# Reshaping a minibinder against a dynein light chain

Let's begin with the surface our binder covers on the dynein light chain from Tilletia. It is a stretch of beta sheet with a helix alongside, offering backbone for strand pairing, hydrophobic side chains and several charges. The binder, 64 residues long, meets it mainly with its second and third strands.

Here is the target: MSATNDSLLGSGPQPSGASTSSASTAGVAGLGAGSAGAPPPQPQQQQSAVIKNVDMTEEMQKSVIEIAAAALNQFSVEKDVAAHVKRTLDTQFGPTWHAVVGKNYGSYVTHETRHFIYFYIGPMAFLLWRA

And here is the starting binder: SITVIIRYRGLVVIIPIDEPGAYMYVVLDDGVYVRIELDENGRLTVEVEAEDPNEVVETTVIRN

Folding the sequences together gives this model.
Amino acid sequence: MSATNDSLLGSGPQPSGASTSSASTAGVAGLGAGSAGAPPPQPQQQQSAVIKNVDMTEEMQKSVIEIAAAALNQFSVEKDVAAHVKRTLDTQFGPTWHAVVGKNYGSYVTHETRHFIYFYIGPMAFLLWRA
Amino acid sequence: SITVIIRYRGLVVIIPIDEPGAYMYVVLDDGVYVRIELDENGRLTVEVEAEDPNEVVETTVIRN
């Protein structure tokens, strides 16, 4: 068997730096439980979301943003974040959701939606809608 | 500026990209993705990543 190189790590904290965005957990009440020296988790302001455009109820907005934030904490690759968010929304709110997740893309124009949100968590932009 | 138009099973997604260094994944369905990247030199990559190679995704690029 080949030798194992278990010391390879690029994971640990997410590289996106979403938790260090502007509104930042400066209140750090959301202090990442896994971060060195971090206090207990705090339910607010973990990664303040900046909503750019929306057409959905406020309750759904909160849920969607929480799902996106959790995905950023679980996955470091945009593809995995997008896939996770899409599947979670399908399960919780019914199919069929679509997602665009990435950095440095500008405005978005969609063909049609009644369930739509475009927001940022840190540098990561999320465009989510149900068709 | 650049606009990428994606068509998949009646879905139409229109993505304007105004900024070099752009990078994003589009999830059209479970296992059907499009990766879009605009590098610093203005070179655009649009790559369909589908788990089923028979999936049909149409992409159109408009440059202004």
């Amino acid at each position: 068997m080949s030798a194992t190189n278990d010391s390879l790590l690029g994971s640990g904290p997410q590289p996106s730096g979403a938790s260090t965005s502007s509104a930042s957990t400066a209140g750090v009440a959301g202090l990442g439980a896994g971060s060195a020296g971090a206090p207990p988790p705090q339910p607010q302001q973990q990664q303040s979301a900046v909503i750019k455009n929306v057409d959905m109820t406020e309750e759904m907005q909160k849920s969607v943003i929480e799902i996106a934030a959790a995905a950023l904490n679980q996955f470091s690759v945009e593809k995995d974040v997008a896939a996770h968010v899409k599947r979670t929304l399908d399960t919780q709110f019914g199919p069929t959701w679509h997602a665009v997740v990435g950095k440095n893309y500008g405005s978005y124009v969609t063909h049609e939606t009644r369930h739509f949100i475009y927001f940022y968590i840190g540098p990561m932009a999320f465009l989510l809608w149900r068709a | 500026s650049i606009t990428v138009i994606i068509r998949y099973r009646g879905l139409v997604v229109i993505i304007p990209i105004d900024e070099p260094g752009a990078y994003m994944y589009v999830v059209l369905d479970d296992g059907v993705y499009v990766r879009i990247e605009l590098d610093e030199n203005g070179r655009l990559t649009v790559e369909v990543e589908a788990e089923d190679p028979n999936e049909v995704v149409e992409t159109t690029v408009i440059r202004n």

Every structure and binding effect we discuss is predicted by computation, and none is measured. Each mutant is built on, and compared with, the best design so far, which we call the baseline. Mutations are always in the binder.

## E19Q and E49D

Binder E19, in a loop, grazes target N104, while E49, on the fifth strand, forms a salt bridge with target K79. Changing both leaves predicted stability about the same, so we keep the starting design. Q19 only brushes target N104, Y105 and G106. D49 retains the salt bridge, suggesting that a shorter acid can serve.

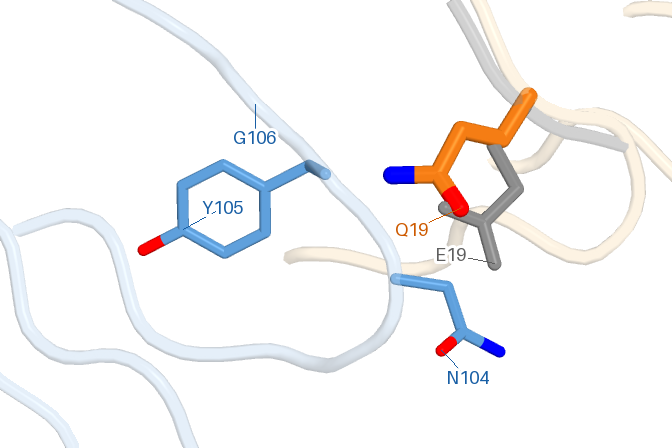
E19Q is shown near target N104, Y105 and G106, with the old side chain gray, the new one orange and target residues blue. Dashes in these pictures mark polar contacts in a single prediction; the text follows the consensus of the predictions, so the two can differ.

## V27M and D29W

On the third strand, V27 rests against target A82, K86 and A99, and D29 skims K86. This mutant is predicted to destabilize the complex severely. M27 keeps its backbone bond to target A99 but packs against A82, A83 and K86, while W29 reaches target T96. Added bulk may be the trouble, though we can't say at which position.

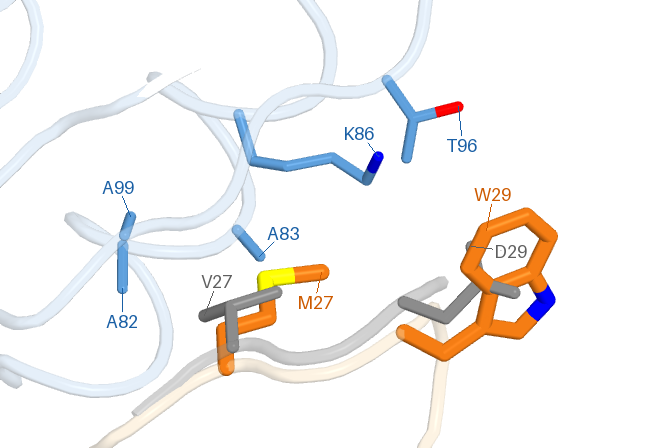
V27M and D29W appear with target A82, A83, K86, T96 and A99.

## D18E

Now take D18, a loop residue with no lasting target contact. Lengthening it has essentially no predicted effect. E18 finds no steady partner either, and the charge is the same, which probably explains the indifference.

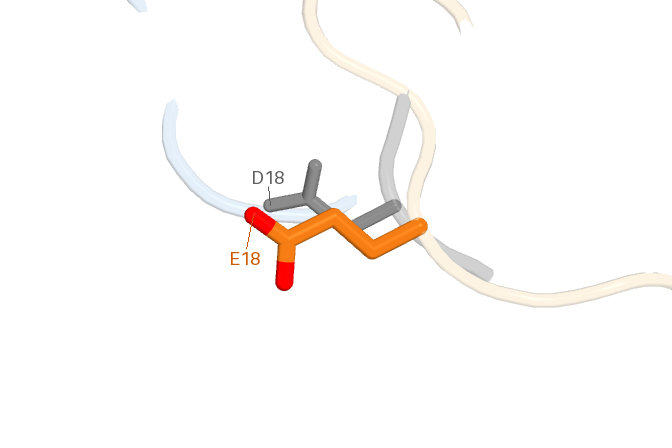
D18E is shown with no target residue near enough to draw.

## V12S and E19H

V12, on the second strand, leans on target H111, and E19 lies at the fringe of N104. Together these mutations are predicted to destabilize the complex. H19 does settle against N104, but S12 loses H111 and only grazes target V109 and T110. Lost nonpolar packing is a plausible cause.

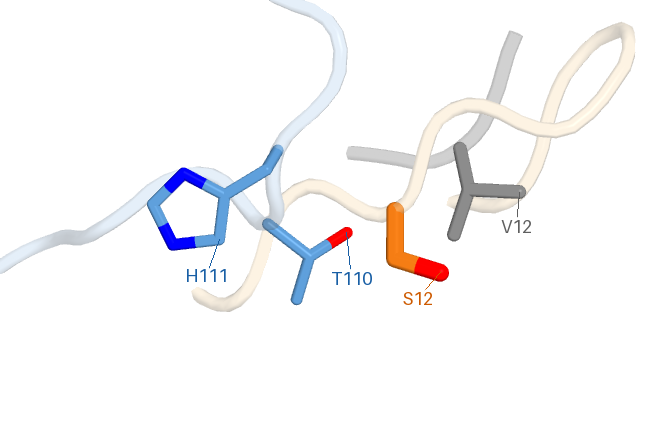
V12S sits beside target T110 and H111.

## Y25W

In the third strand, Y25 lies against target K79 and pairs its backbone with V101. Tryptophan here is predicted to stabilize the complex, and this mutant becomes our baseline. W25 keeps both interactions and adds packing against target E78. The larger ring presumably covers more of the carbon stems of these charged helix residues.

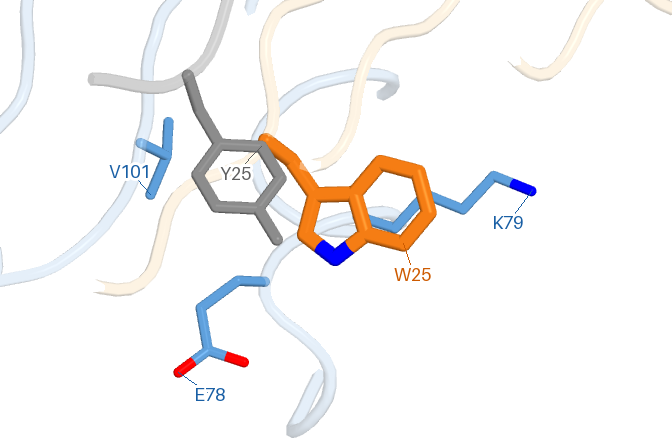
Y25W is drawn with target E78, K79 and V101.

## L28S and E49W

With W25 in place, we turn to L28, whose backbone hydrogen-bonds to target H98, and E49, the partner of target K79. The prediction is a large destabilization. S28 still bonds to H98 and packs against it, but W49 has no steady contact. The baseline's salt bridge from binder D29 to target K86 also disappears, so lost charge pairing may be the cost.

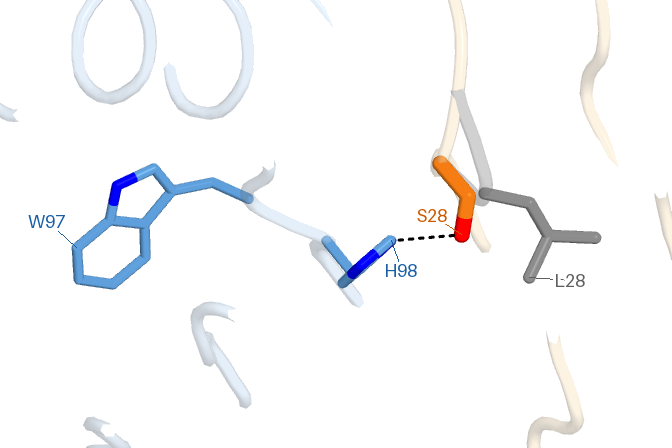
L28S appears next to target W97 and H98.

## I14E and R43E

I14, on the second strand, rests on target Y108, whereas R43, on the fifth, has no regular target partner. Making both acidic is predicted to destabilize the complex. E14 now hardly reaches Y108. That could matter, but so could the charge reversal at position 43, and this pair can't separate them.

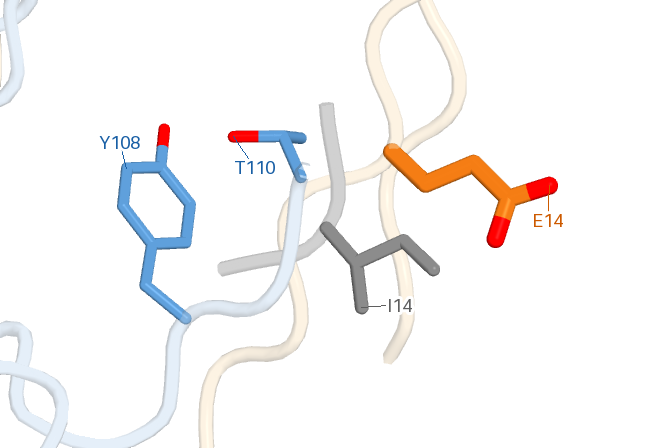
I14E is shown with target Y108 and T110.

## M24S and L28Y

Back on the third strand, M24 nestles against target V100 and Y105, and L28 bonds through its backbone to H98. Predicted stability falls sharply. S24 retains Y105 but loses V100, while Y28 trades the hydrogen bond for packing on H98. Serine may be too small and polar for this hydrophobic patch, although either mutation could contribute.

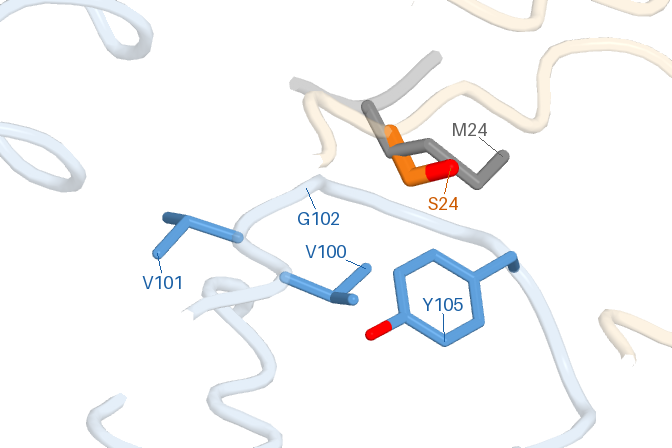
M24S is seen among target V100, V101, G102 and Y105.

## V27L and L28V

What if these neighbors swap side chains? In the baseline, V27 touches target A82 and K86, and L28 bonds to H98. The swap is predicted to destabilize the complex. Both backbone bonds survive, L27 adds target A83 and A99, and binder D30 meets K86, but the salt bridge from D29 to K86 goes. Perhaps the extra contacts reflect crowding against the helix.

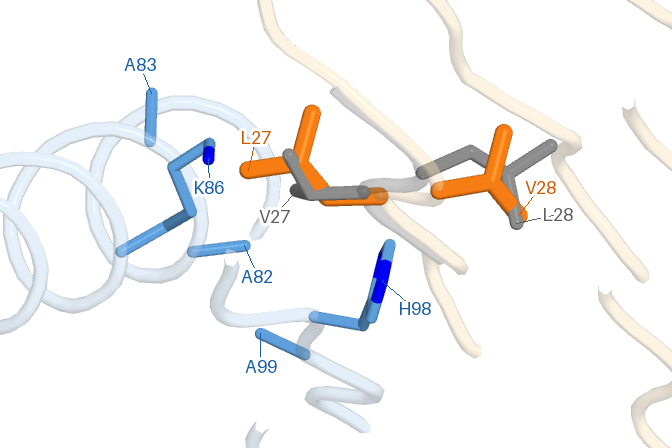
V27L and L28V are drawn with target A82, A83, K86, H98 and A99.

## E19Q and Y23F

E19 brushes target N104, while Y23, on the third strand, lies against E78 and pairs its backbone with K103. Predicted stability hardly moves, and the baseline stays. F23 preserves both interactions, Q19 packs against N104, and binder Y33 picks up target A83. The hydroxyl at position 23 seems dispensable here.

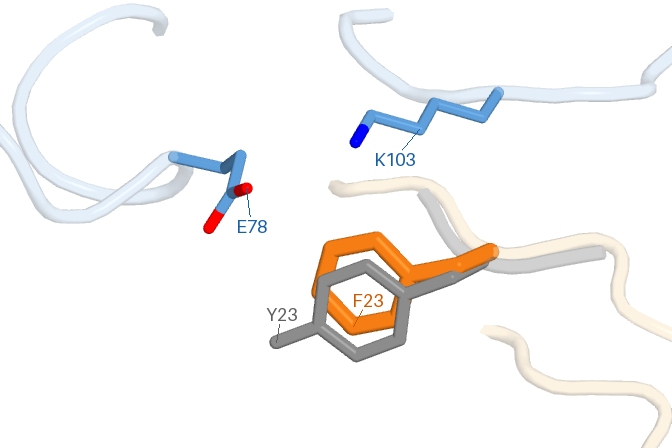
Y23F appears with target E78 and K103.

## E19K and D30I

Here are two loop positions: E19 at the edge of target N104, and D30, which touches target R87 but sits near the like-charged D90. The pair is predicted to destabilize the complex. K19 rests on N104, and I30 merely grazes target K86. Losing an acid beside R87 may outweigh any relief from repulsion, though K19 could share the blame.

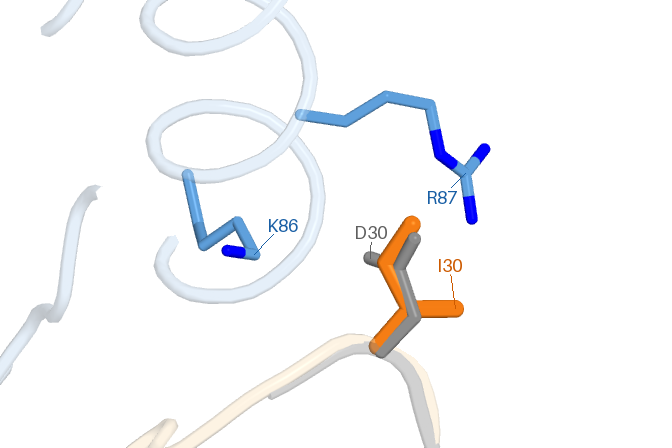
D30I is shown near target K86 and R87.

## L11I

L11, on the second strand, sits against target H98 and W129. Its isomer, isoleucine, is predicted to destabilize the complex. I11 keeps H98 but loses W129. Since the size is unchanged, side-chain shape probably matters on this aromatic surface.

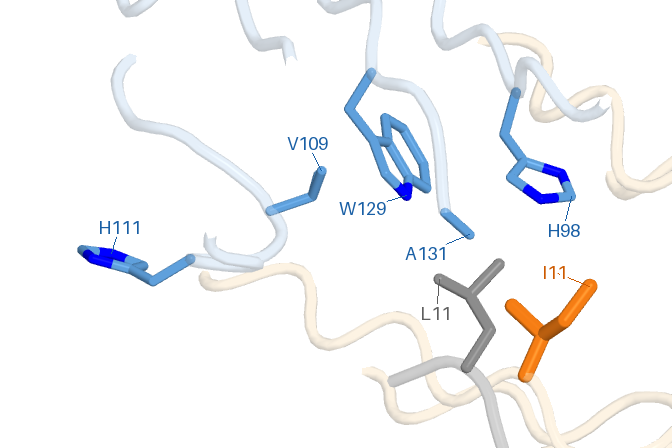
L11I is drawn among target H98, V109, H111, W129 and A131.

## Y23G and V27M

Recall that Y23 covers target E78, and V27 meets A82 and K86. A steep loss of stability is predicted for this mutant. Backbone pairing persists at both positions, but G23 has no side chain to lay on E78, and M27 adds target A83. Glycine may also loosen the strand, while methionine may crowd the helix.

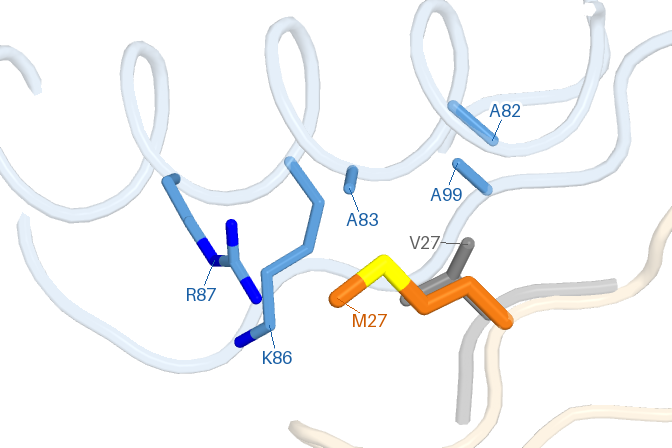
V27M appears with target A82, A83, K86, R87 and A99.

## L11I and E49A

This mutant alters both the leucine on target H98 and W129 and the acid paired with target K79. The complex is predicted to be less stable. A49 loses the salt bridge, yet I11 now touches H98, W129 and A131. So losing W129 can't be a general explanation for isoleucine, and here the missing charge may contribute.

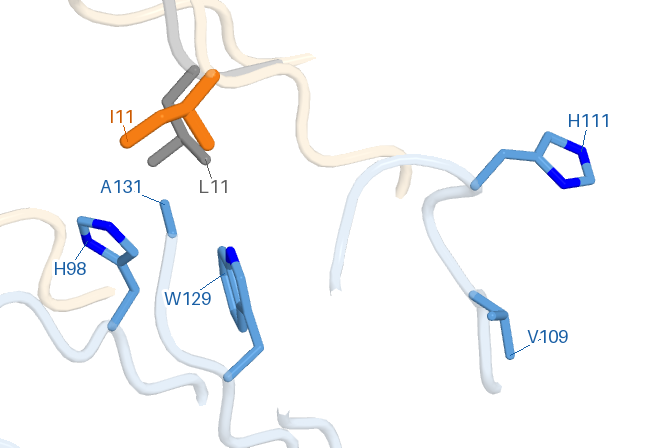
L11I is shown with target H98, V109, H111, W129 and A131.

## L11Q and E49Y

We stay with L11, against target H98 and W129, and E49, bridging to K79. These replacements are predicted to destabilize the complex greatly. Q11 only skims H98, W129 and A131, and Y49 holds no steady contact, although binder V27 gains target A83. A polar amide probably suits the aromatic patch poorly, and tyrosine cannot replace the charge.

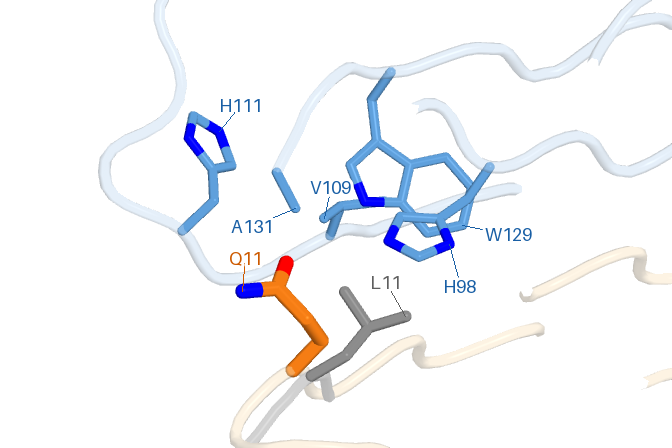
L11Q is seen near target H98, V109, H111, W129 and A131.

## I14E and P16I

Along the second strand, I14 rests on target Y108, while P16 touches G106 and S107 and shares a backbone bond with G106. This pair is predicted to stabilize the complex greatly, and it becomes the baseline.

E14 keeps the packing on Y108 and adds a backbone hydrogen bond to it, while I16 retains both interactions with G106. Elsewhere, binder V13, I15 and Y33 gain contacts with target V109, V100 and A83, respectively. Proline lacks a backbone NH and often distorts strands, whereas isoleucine favors them, so the strand may now pair more regularly. I14E appeared earlier in a destabilizing pair, but neither mutation is tested alone, so the credit goes to the combination.

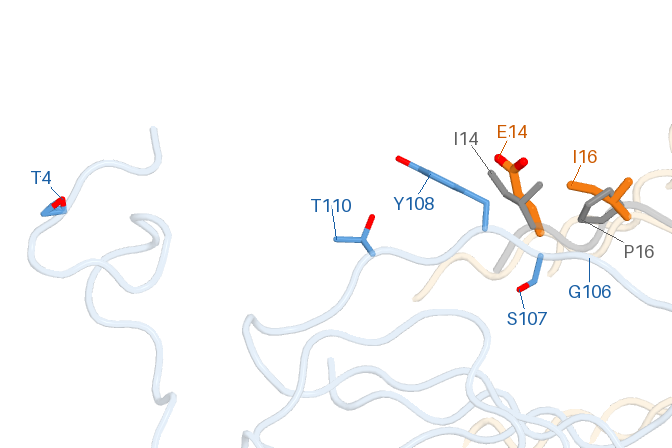
P16I and I14E are drawn with target G106, S107, Y108 and T110.

## Y25W, I14E and P16I together

Our best design carries these three mutations, and its sequence is: SITVIIRYRGLVVEIIIDEPGAYMWVVLDDGVYVRIELDENGRLTVEVEAEDPNEVVETTVIRN

Its complex is predicted to be far more stable than the starting one, with a confidently modelled interface.

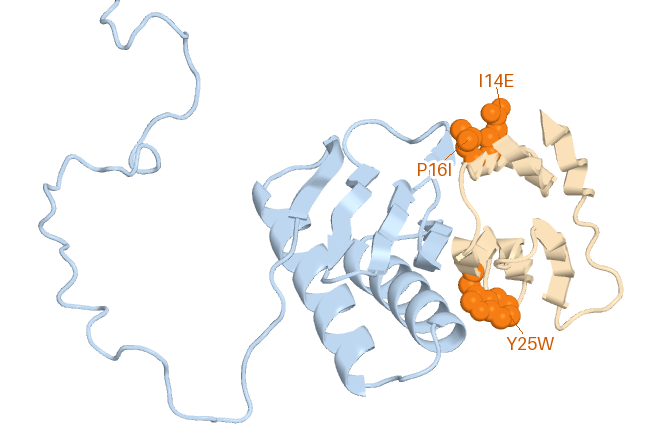
The whole final complex shows the target in pale blue and the binder in pale orange, with E14, I16 and W25 as orange spheres.

So what does this target want? The predictions favor backbone pairing along two binder strands: positions 14 and 16 with target Y108 and G106, and positions 23, 25 and 27 with target K103, V101 and A99. On the second strand, they favor E14 and I16 together, with leucine at 11 against target H98 and W129.

On the third strand, the clearest preference is tryptophan at 25, over target E78 and K79. The paired mutations also suggest an aromatic ring at 23, a hydrophobic side chain such as methionine at 24, and a compact valine at 27. Around that core, acids at 29, 30 and 49 complement target K86, R87 and K79.

As for what to avoid, the predictions disfavor isoleucine at 11 and, on the less direct evidence of double mutants, polar replacements at 11, 12 or 24, glycine at 23, extra bulk at 27, and removal of the acids that face the target's helix.